Engineer: An arginine on a target strand meets both a tyrosine and an aspartate of this antibody Fv. The target is an antibiotic biosynthesis monooxygenase from Hyphomicrobiales.

Target: MIYVVATLTIKPGSLEALRAPAAACIAETLKEKGCIAYELHQSLSDPEKLVFVEKWETREDLTAHSKQPHLAVWRDASAPHLVSRAIEIVHADKVEEF

Starting Fv: VH: QVQLKESGPGLVAPSQSLSITCTVSGFPLKYYYVNWVRQPPGKGLEWLGMIYDDGDTDYNSALKSRLSISKDNSKSQVFLKMNSLHTDDTARYYCARVQNLSLLYWGQGTTLTVSS VL: DIQMTQSPASLSASVGETVTITCRASGNIGKYVAWYQQKQGKSPQLLVYYASNLADGVPSRFSGSGSGTQYSLKINSLQPEDFGSYYCQHVYLGPFTFGGGTKLEIK

Computed backbone of the complex, before any changes:
């Protein structure tokens, strides 16, 4: 089980330019083999902080995702608006349901 | 302004290695994909490989045993290495940046001649 | 790997004519096709992306079309500056192969 936390800090006023490209990327990504969850969130306390929360069956599925044309389209759309991007890939040994 | 510029050795003997550097400016290399493409004299374009934003790579299937693409984001440089050169590797070598899945920004290219 | 078969290999036409260049992919590439122009001694320049979208600054006399495995680049009202070579490329999943090219000569 792979979890991904991708934190994006965007330039002020950039969110509306990113909304449609992000929605398109999410829609295609949810069709990919091994994609269990793929959602973009905005911080309540910082409107320029966005977080992708992702869940993948295998690390190989995540690697295949990184090569998809719809992700490349998202990269192109988002890159001019980025201040920074930090991606954490979490290899979960155990997931407890609460 | 987006720019890419290739620099390489110009002339190399057979069996040796090629090393070409693509220096980029006007964009943060960390967030973009860069391709290598070559063109033998009087012939068409041949895709060599791509380096993704995360440093992963794809290569031309026929050449992949001899190719290595890497980058240094802090220096804004992408590197092409090709081992075991032969005269068929004589070509103009380009780096290009992806936009909309396509190669929108190209370097001017650098010529490599492989000759004894 | 997906191969791109481009035709014709060469083409001669007069200023003001309309020409069409075609590419056939060996498998469905879902409109992930780019077209490039290369003038003698220059780097390639993007003309069309995603089968039918013109790159910025490309004259409207250029148009791309196609779906599945069949794609075309059309040049209406050919101009002297359109002389050169043209290449298609699939940009679906790597390897990202080019077509063999078309050399366009102006009569």
């Amino acid at each position: 089980m792979i979890y991904v936390v991708a934190t994006l800090t965007i330039k002020p006023g950039s969110l509306e330019a990113l909304r449609a490209p992000a929605a398109a990327c999410i829609a295609e990504t949810l069709k990919e083999k091994g994609c269990i969850a793929y959602e973009l969130h905005q911080s309540l306390s910082d409107p320029e902080k966005l977080v992708f929360v992702e869940k993948w069956e295998t690390r190989e599925d995540l690697t295949a995702h990184s090569k998809q044309p719809h992700l490349a389209v998202w990269r192109d759309a988002s890159a001019p608006h980025l201040v920074s991007r930090a991606i954490e890939i979490v290899h979960a040994d155990k997931v407890e349901e609460f | 302004q987006v720019q890419l510029k290739e620099s390489g050795p110009g002339l190399v003997a057979p069996s040796q290695s090629l090393s070409i550097t693509c220096t980029v400016s006007g964009f943060p290399l960390k967030y973009y994909y860069v391709n290598w493409v070559r063109q033998p004299p009087g012939k068409g374009l041949e895709w060599l490989g791509m380096i993704y934003d995360d440093g992963d790579t794809d290569y031309n299937s026929a050449l992949k045993s001899r190719l290595s693409i890497s980058k240094d984001n802090s220096k804004s440089q992408v590197f092409l290495k090709m081992n075991s050169l032969h005269t068929d590797d004589t070509a103009r070598y380009y780096c290009a940046r992806v936009q909309n899945l396509s190669l929108l920004y190209w370097g001017q290219g650098t010529t490599l001649t492989v000759s004894s | 790997d997906i191969q791109m078969t481009q035709s014709p290999a060469s083409l001669s036409a007069s200023v003001g004519e309309t020409v069409t260049i075609t590419c056939r992919a060996s498998g469905n590439i879902g409109k992930y096709v780019a077209w490039y122009q290369q003038k003698q001694g220059k780097s390639p320049q993007l003309l069309v992306y995603y089968a039918s979208n013109l790159a910025d600054g490309v004259p409207s006399r250029f148009s791309g079309s196609g779906s599945g495995t069949q794609y075309s680049l059309k040049i209406n009202s050919l101009q002297p500056e359109d002389f050169g070579s043209y290449y298609c490329q699939h940009v679906y999943l790597g390897p990202f192969t080019f077509g063999g090219g078309t050399k366009l000569e102006i009569k």

Analyst: That is R85, numbering sequentially along each chain, antibody included. Every structure and binding outcome here is computed, not measured. Each mutant is compared with the reference, the best design so far, and only improvements carry forward.

Engineer: Heavy-chain Y32, in CDR-H1, rests against target A79. How does Y32R affect the thermodynamic favourability of binding?

Analyst: It is predicted to go down. Arginine forms a salt bridge with target D76, which apparently does not repay the lost aromatic packing.

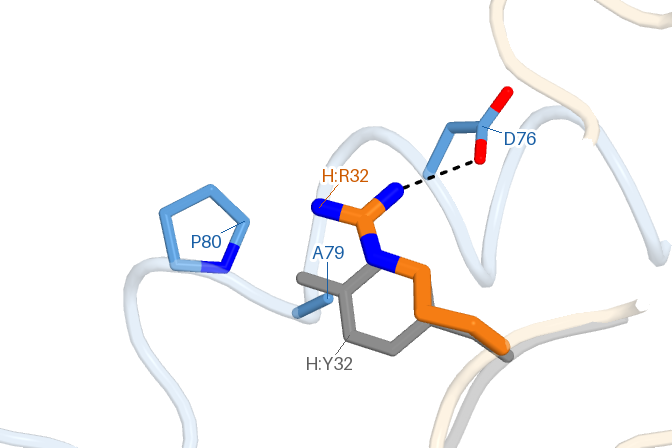
Heavy-chain Y32R, old side chain gray and new orange, with target D76, A79 and P80 in blue. Only one of the repeated predictions is pictured each time, with dashes for its possible hydrogen bonds; the text follows the consensus of the predictions, so the two can differ.

Engineer: Heavy-chain Y52, in CDR-H2, lies against target K67, and light-chain Y32, in CDR-L1, against P69. Is heavy-chain Y52E + light-chain Y32M enhancing, neutral or detrimental?

Analyst: Strongly detrimental to predicted affinity. No reliable bound arrangement emerges, so contacts cannot explain the loss.

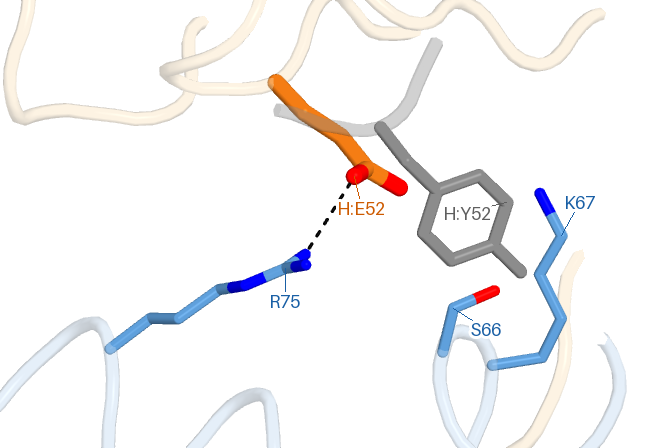
Heavy-chain Y52E with target S66, K67 and R75.

Engineer: Heavy-chain Y31 contacts target L82 and R85 and hydrogen-bonds to R85's backbone, while heavy-chain D53 salt-bridges R75 and R85. Would you expect Y31F + D53Y to help engagement?

Analyst: No, I expect it to hinder engagement badly. Phenylalanine keeps only L82, and tyrosine packs against and hydrogen-bonds to R75. Losing the salt bridges and backbone bond probably outweighs that.

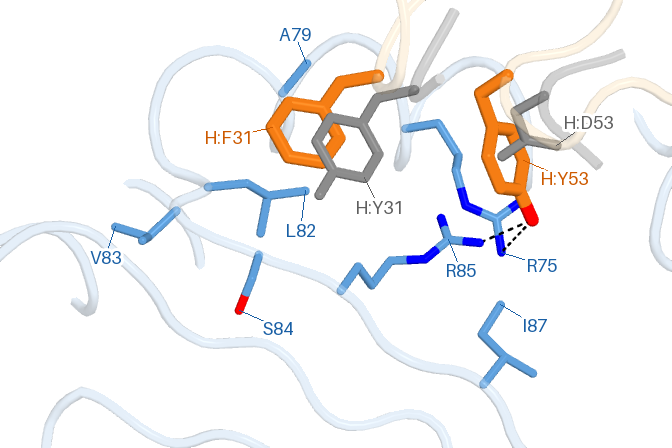
Heavy-chain Y31F + D53Y with target R75, L82 and R85.

Engineer: Heavy-chain Y31H + T57Q replaces that same tyrosine and a CDR-H2 threonine that grazes target K67. Which way does affinity shift?

Analyst: Sharply downward, by prediction. The Fv cannot be placed with confidence, so the cause stays unclear.

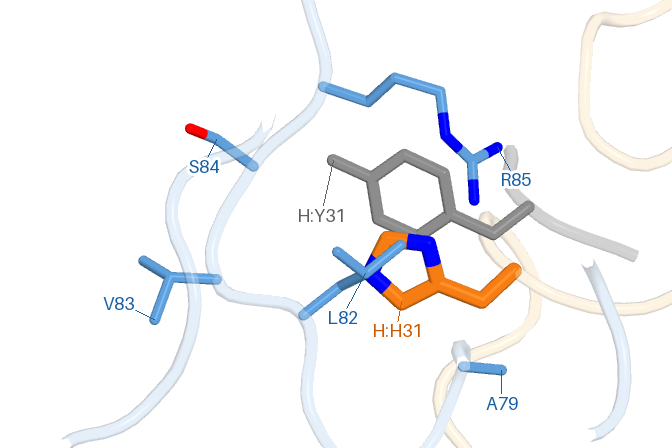
Heavy-chain Y31H with target L82 and R85.

Engineer: Heavy-chain Y31A + D56P removes the ring beside target L82 and R85, and a salt bridge to K67. What happens to the favourability of binding?

Analyst: It is computed to fall. Alanine only brushes target R75 and R85, and proline S66 and K67. Lost packing and charge pairing could both contribute.

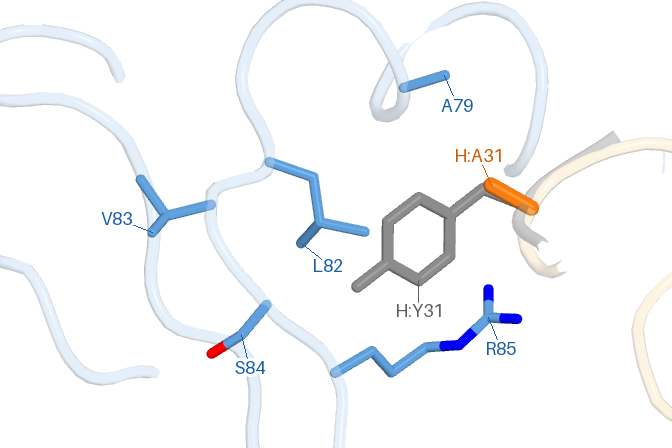
Heavy-chain Y31A with target L82 and R85.

Engineer: Heavy-chain D54, in CDR-H2, hardly reaches target S66. How would you classify D54L?

Analyst: Enhancing, in the predictions, so this becomes the reference. Leucine settles against target I87, suggesting that this strand suits a nonpolar neighbour. Heavy-chain D56 also trades its K67 salt bridge for a hydrogen bond to S66, and heavy-chain T57 gains a backbone hydrogen bond to K67.

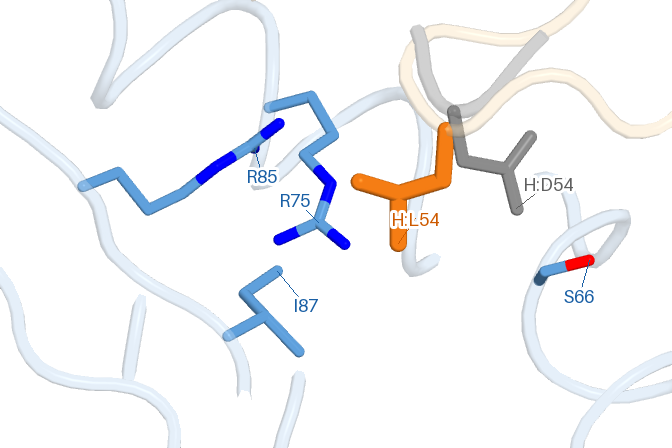
Heavy-chain D54L with target S66 and I87.

Engineer: Heavy-chain V98, in CDR-H3, skims target D76, and light-chain Y92, in CDR-L3, leans on P69. Should heavy-chain V98F + light-chain Y92G help engagement?

Analyst: Yes, it is expected to help, and both swaps join the reference. Phenylalanine only grazes target A72 and D76, glycine hardly meets P69, and heavy-chain L101 loses its packing with A72. These contacts do not explain the gain.

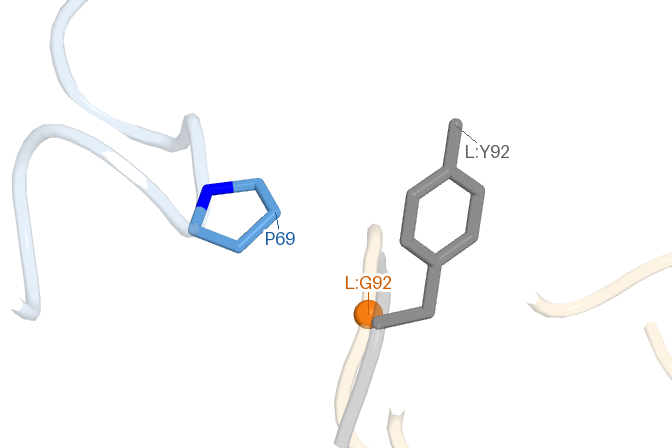
Light-chain Y92G with target P69.

Engineer: Heavy-chain L101, in CDR-H3, sits against target P69 and V73, and light-chain L93 against Q68 and P69. Predict the affinity shift for heavy-chain L101V + light-chain L93D.

Analyst: Downward; modelled affinity drops. Valine merely brushes P69, V73 and D76, while aspartate finds no lasting partner. The pair probably strips nonpolar cover from the start of this helix.

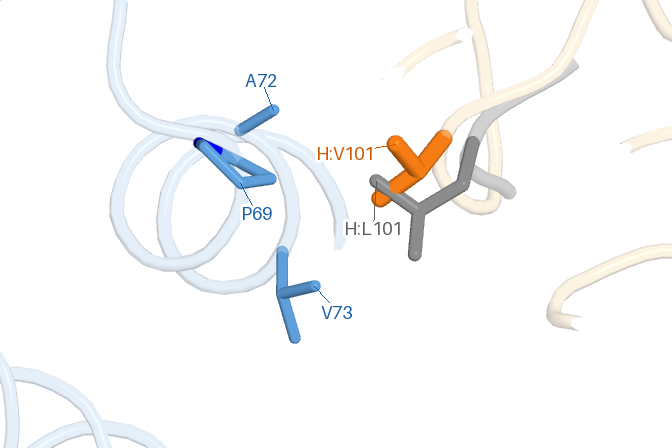
Heavy-chain L101V with target P69, A72 and V73.

Engineer: Heavy-chain Y31W + Y52D changes the ring on target L82 and R85 and the ring on K67. How does binding favourability respond?

Analyst: It is predicted to fall steeply. Tryptophan spreads across target L82, V83, S84 and R85 without the backbone hydrogen bond. Aspartate scarcely reaches S66, and heavy-chain D56 loses its bond there. Broader packing apparently cannot offset those losses and the missing ring at K67.

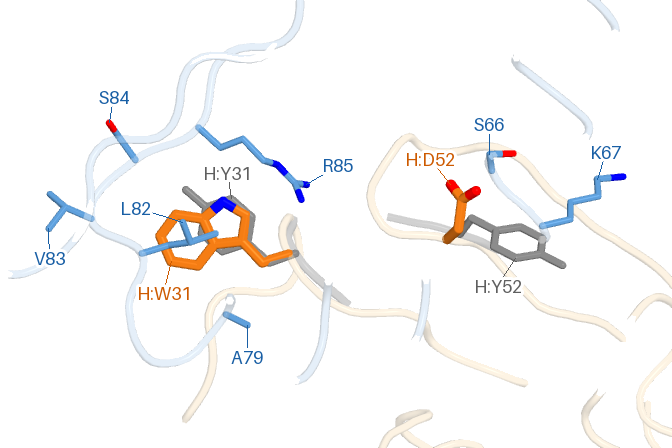
Heavy-chain Y31W + Y52D with target S66, K67 and L82 through R85.

Engineer: Heavy-chain Y33 lies against target A72 and R75, while heavy-chain D53 packs against R75 and pairs with both arginines. Classify Y33H + D53N.

Analyst: Strongly detrimental, as modelled. Both new residues only skim target S66 and R75, and heavy-chain Y31, Y32 and L54 lose their packing with L82, A79 and I87. Asparagine is close to aspartate in shape, so charge may matter, though the histidine could share the blame.

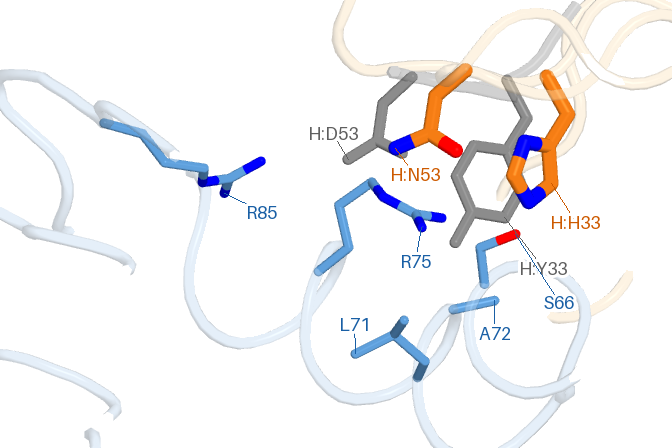
Heavy-chain Y33H + D53N with target A72, R75 and R85.

Engineer: Heavy-chain Q99, in CDR-H3, rests on target D76, and light-chain K31 has no persistent contact. Would heavy-chain Q99Y + light-chain K31N help?

Analyst: No, predicted engagement seems unaffected, so the reference stays. Tyrosine also rests on D76 and asparagine stays unengaged, which plausibly explains the tie.

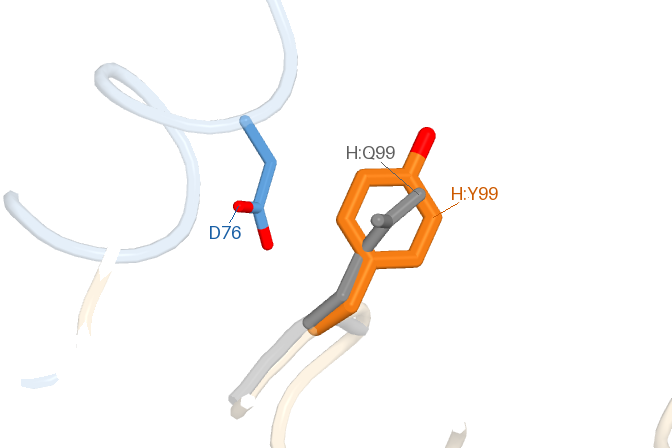
Heavy-chain Q99Y with target D76.

Engineer: Heavy-chain Y52H + D53W replaces the ring on target K67 and the acid pairing with R75 and R85. Where does affinity go?

Analyst: Far downward, by prediction. Histidine hydrogen-bonds to target S66, and tryptophan lies against R75 and I87. Heavy-chain Y31 gains a backbone hydrogen bond to R75, but it and heavy-chain Y32 and L54 lose packing again. Different replacements for D53 accompany that same loosening, suggesting its salt bridges help seat both loops.

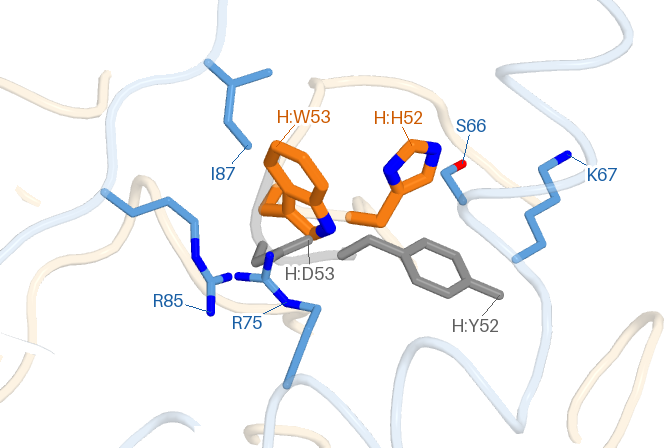
Heavy-chain Y52H + D53W with target S66, K67, R75, R85 and I87.

Engineer: Heavy-chain L101W changes only the leucine on target P69 and V73. How is binding favourability affected?

Analyst: It is computed to drop sharply, with no dependable bound pose. Tryptophan may be too bulky against this helix.

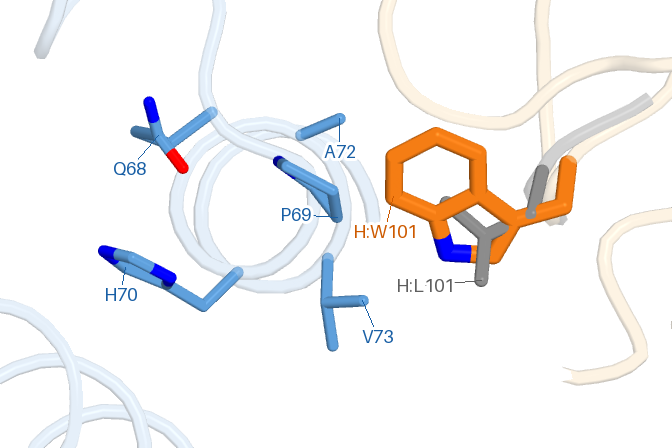
Heavy-chain L101W with target P69, A72 and V73.

Engineer: Heavy-chain K30, in CDR-H1, grazes target R85, and light-chain G94 makes no stable contact. Classify heavy-chain K30E + light-chain G94A.

Analyst: Enhancing for predicted affinity, and both swaps enter the reference. Glutamate makes a backbone hydrogen bond to R85 as heavy-chain Y31 loses its own, and alanine stays unengaged. Heavy-chain D56 switches from S66 back to its K67 salt bridge. Reversing a positive charge beside arginine plausibly helps, though neither swap is isolated.

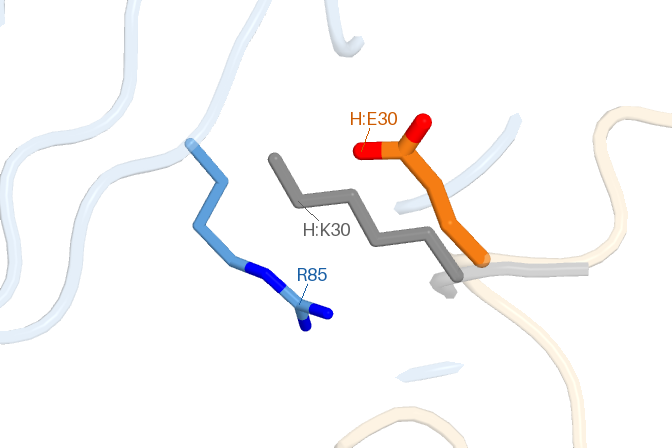
Heavy-chain K30E with target R85.

Engineer: Heavy-chain D56G + L101F replaces that partner of target K67 and the leucine on P69 and V73. Would you expect it to help?

Analyst: No, it is expected to hinder engagement greatly. Phenylalanine covers P69, A72 and V73, but glycine holds nothing. Heavy-chain Q99 leaves D76, light-chain L93 shifts from Q68 to P69, and heavy-chain T57 gains a backbone hydrogen bond to K67. Lost charge, a looser loop or added bulk could be responsible.

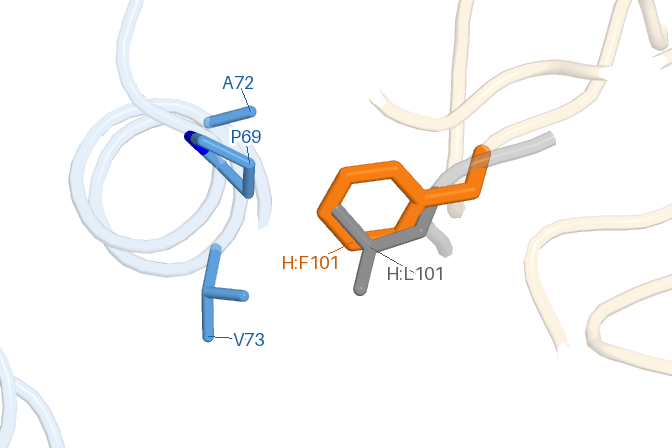
Heavy-chain L101F with target P69, A72 and V73.

Engineer: Which design is best overall?

Analyst: The one carrying heavy-chain K30E + D54L + V98F and light-chain Y92G + G94A. It is predicted to bind far better than the start, with a confidently modelled interface.

Sequence: VH: QVQLKESGPGLVAPSQSLSITCTVSGFPLEYYYVNWVRQPPGKGLEWLGMIYDLGDTDYNSALKSRLSISKDNSKSQVFLKMNSLHTDDTARYYCARFQNLSLLYWGQGTTLTVSS VL: DIQMTQSPASLSASVGETVTITCRASGNIGKYVAWYQQKQGKSPQLLVYYASNLADGVPSRFSGSGSGTQYSLKINSLQPEDFGSYYCQHVGLAPFTFGGGTKLEIK

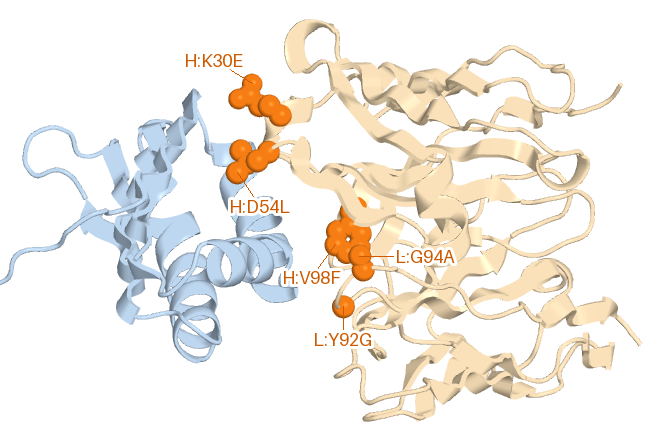
The final complex, target pale blue and binder pale orange, with side chains that differ from the start as orange spheres.

Engineer: What does this target want from a binder?

Analyst: The predictions favor acids facing its basic residues: heavy-chain D53 at R75 and R85, D56 and the unvaried D58 at K67, and possibly E30 near R85. Around them, they favor heavy-chain tyrosines, with Y31 on target L82 and R85, Y32 on A79, Y33 on A72 and R75, and Y52 on K67. Leucines suit the nonpolar spots: heavy-chain L54 on target I87 and L101 on P69 and V73. Heavy-chain Q99 and the N100 backbone meet target D76, while light-chain Y32 and L93 cover P69 and Q68.

The predictions disfavor removing the salt-bridging acids, replacing those heavy-chain tyrosines or resizing L101. Only heavy-chain Y32R, D54L and L101W appear alone, so the other preferences are less certain.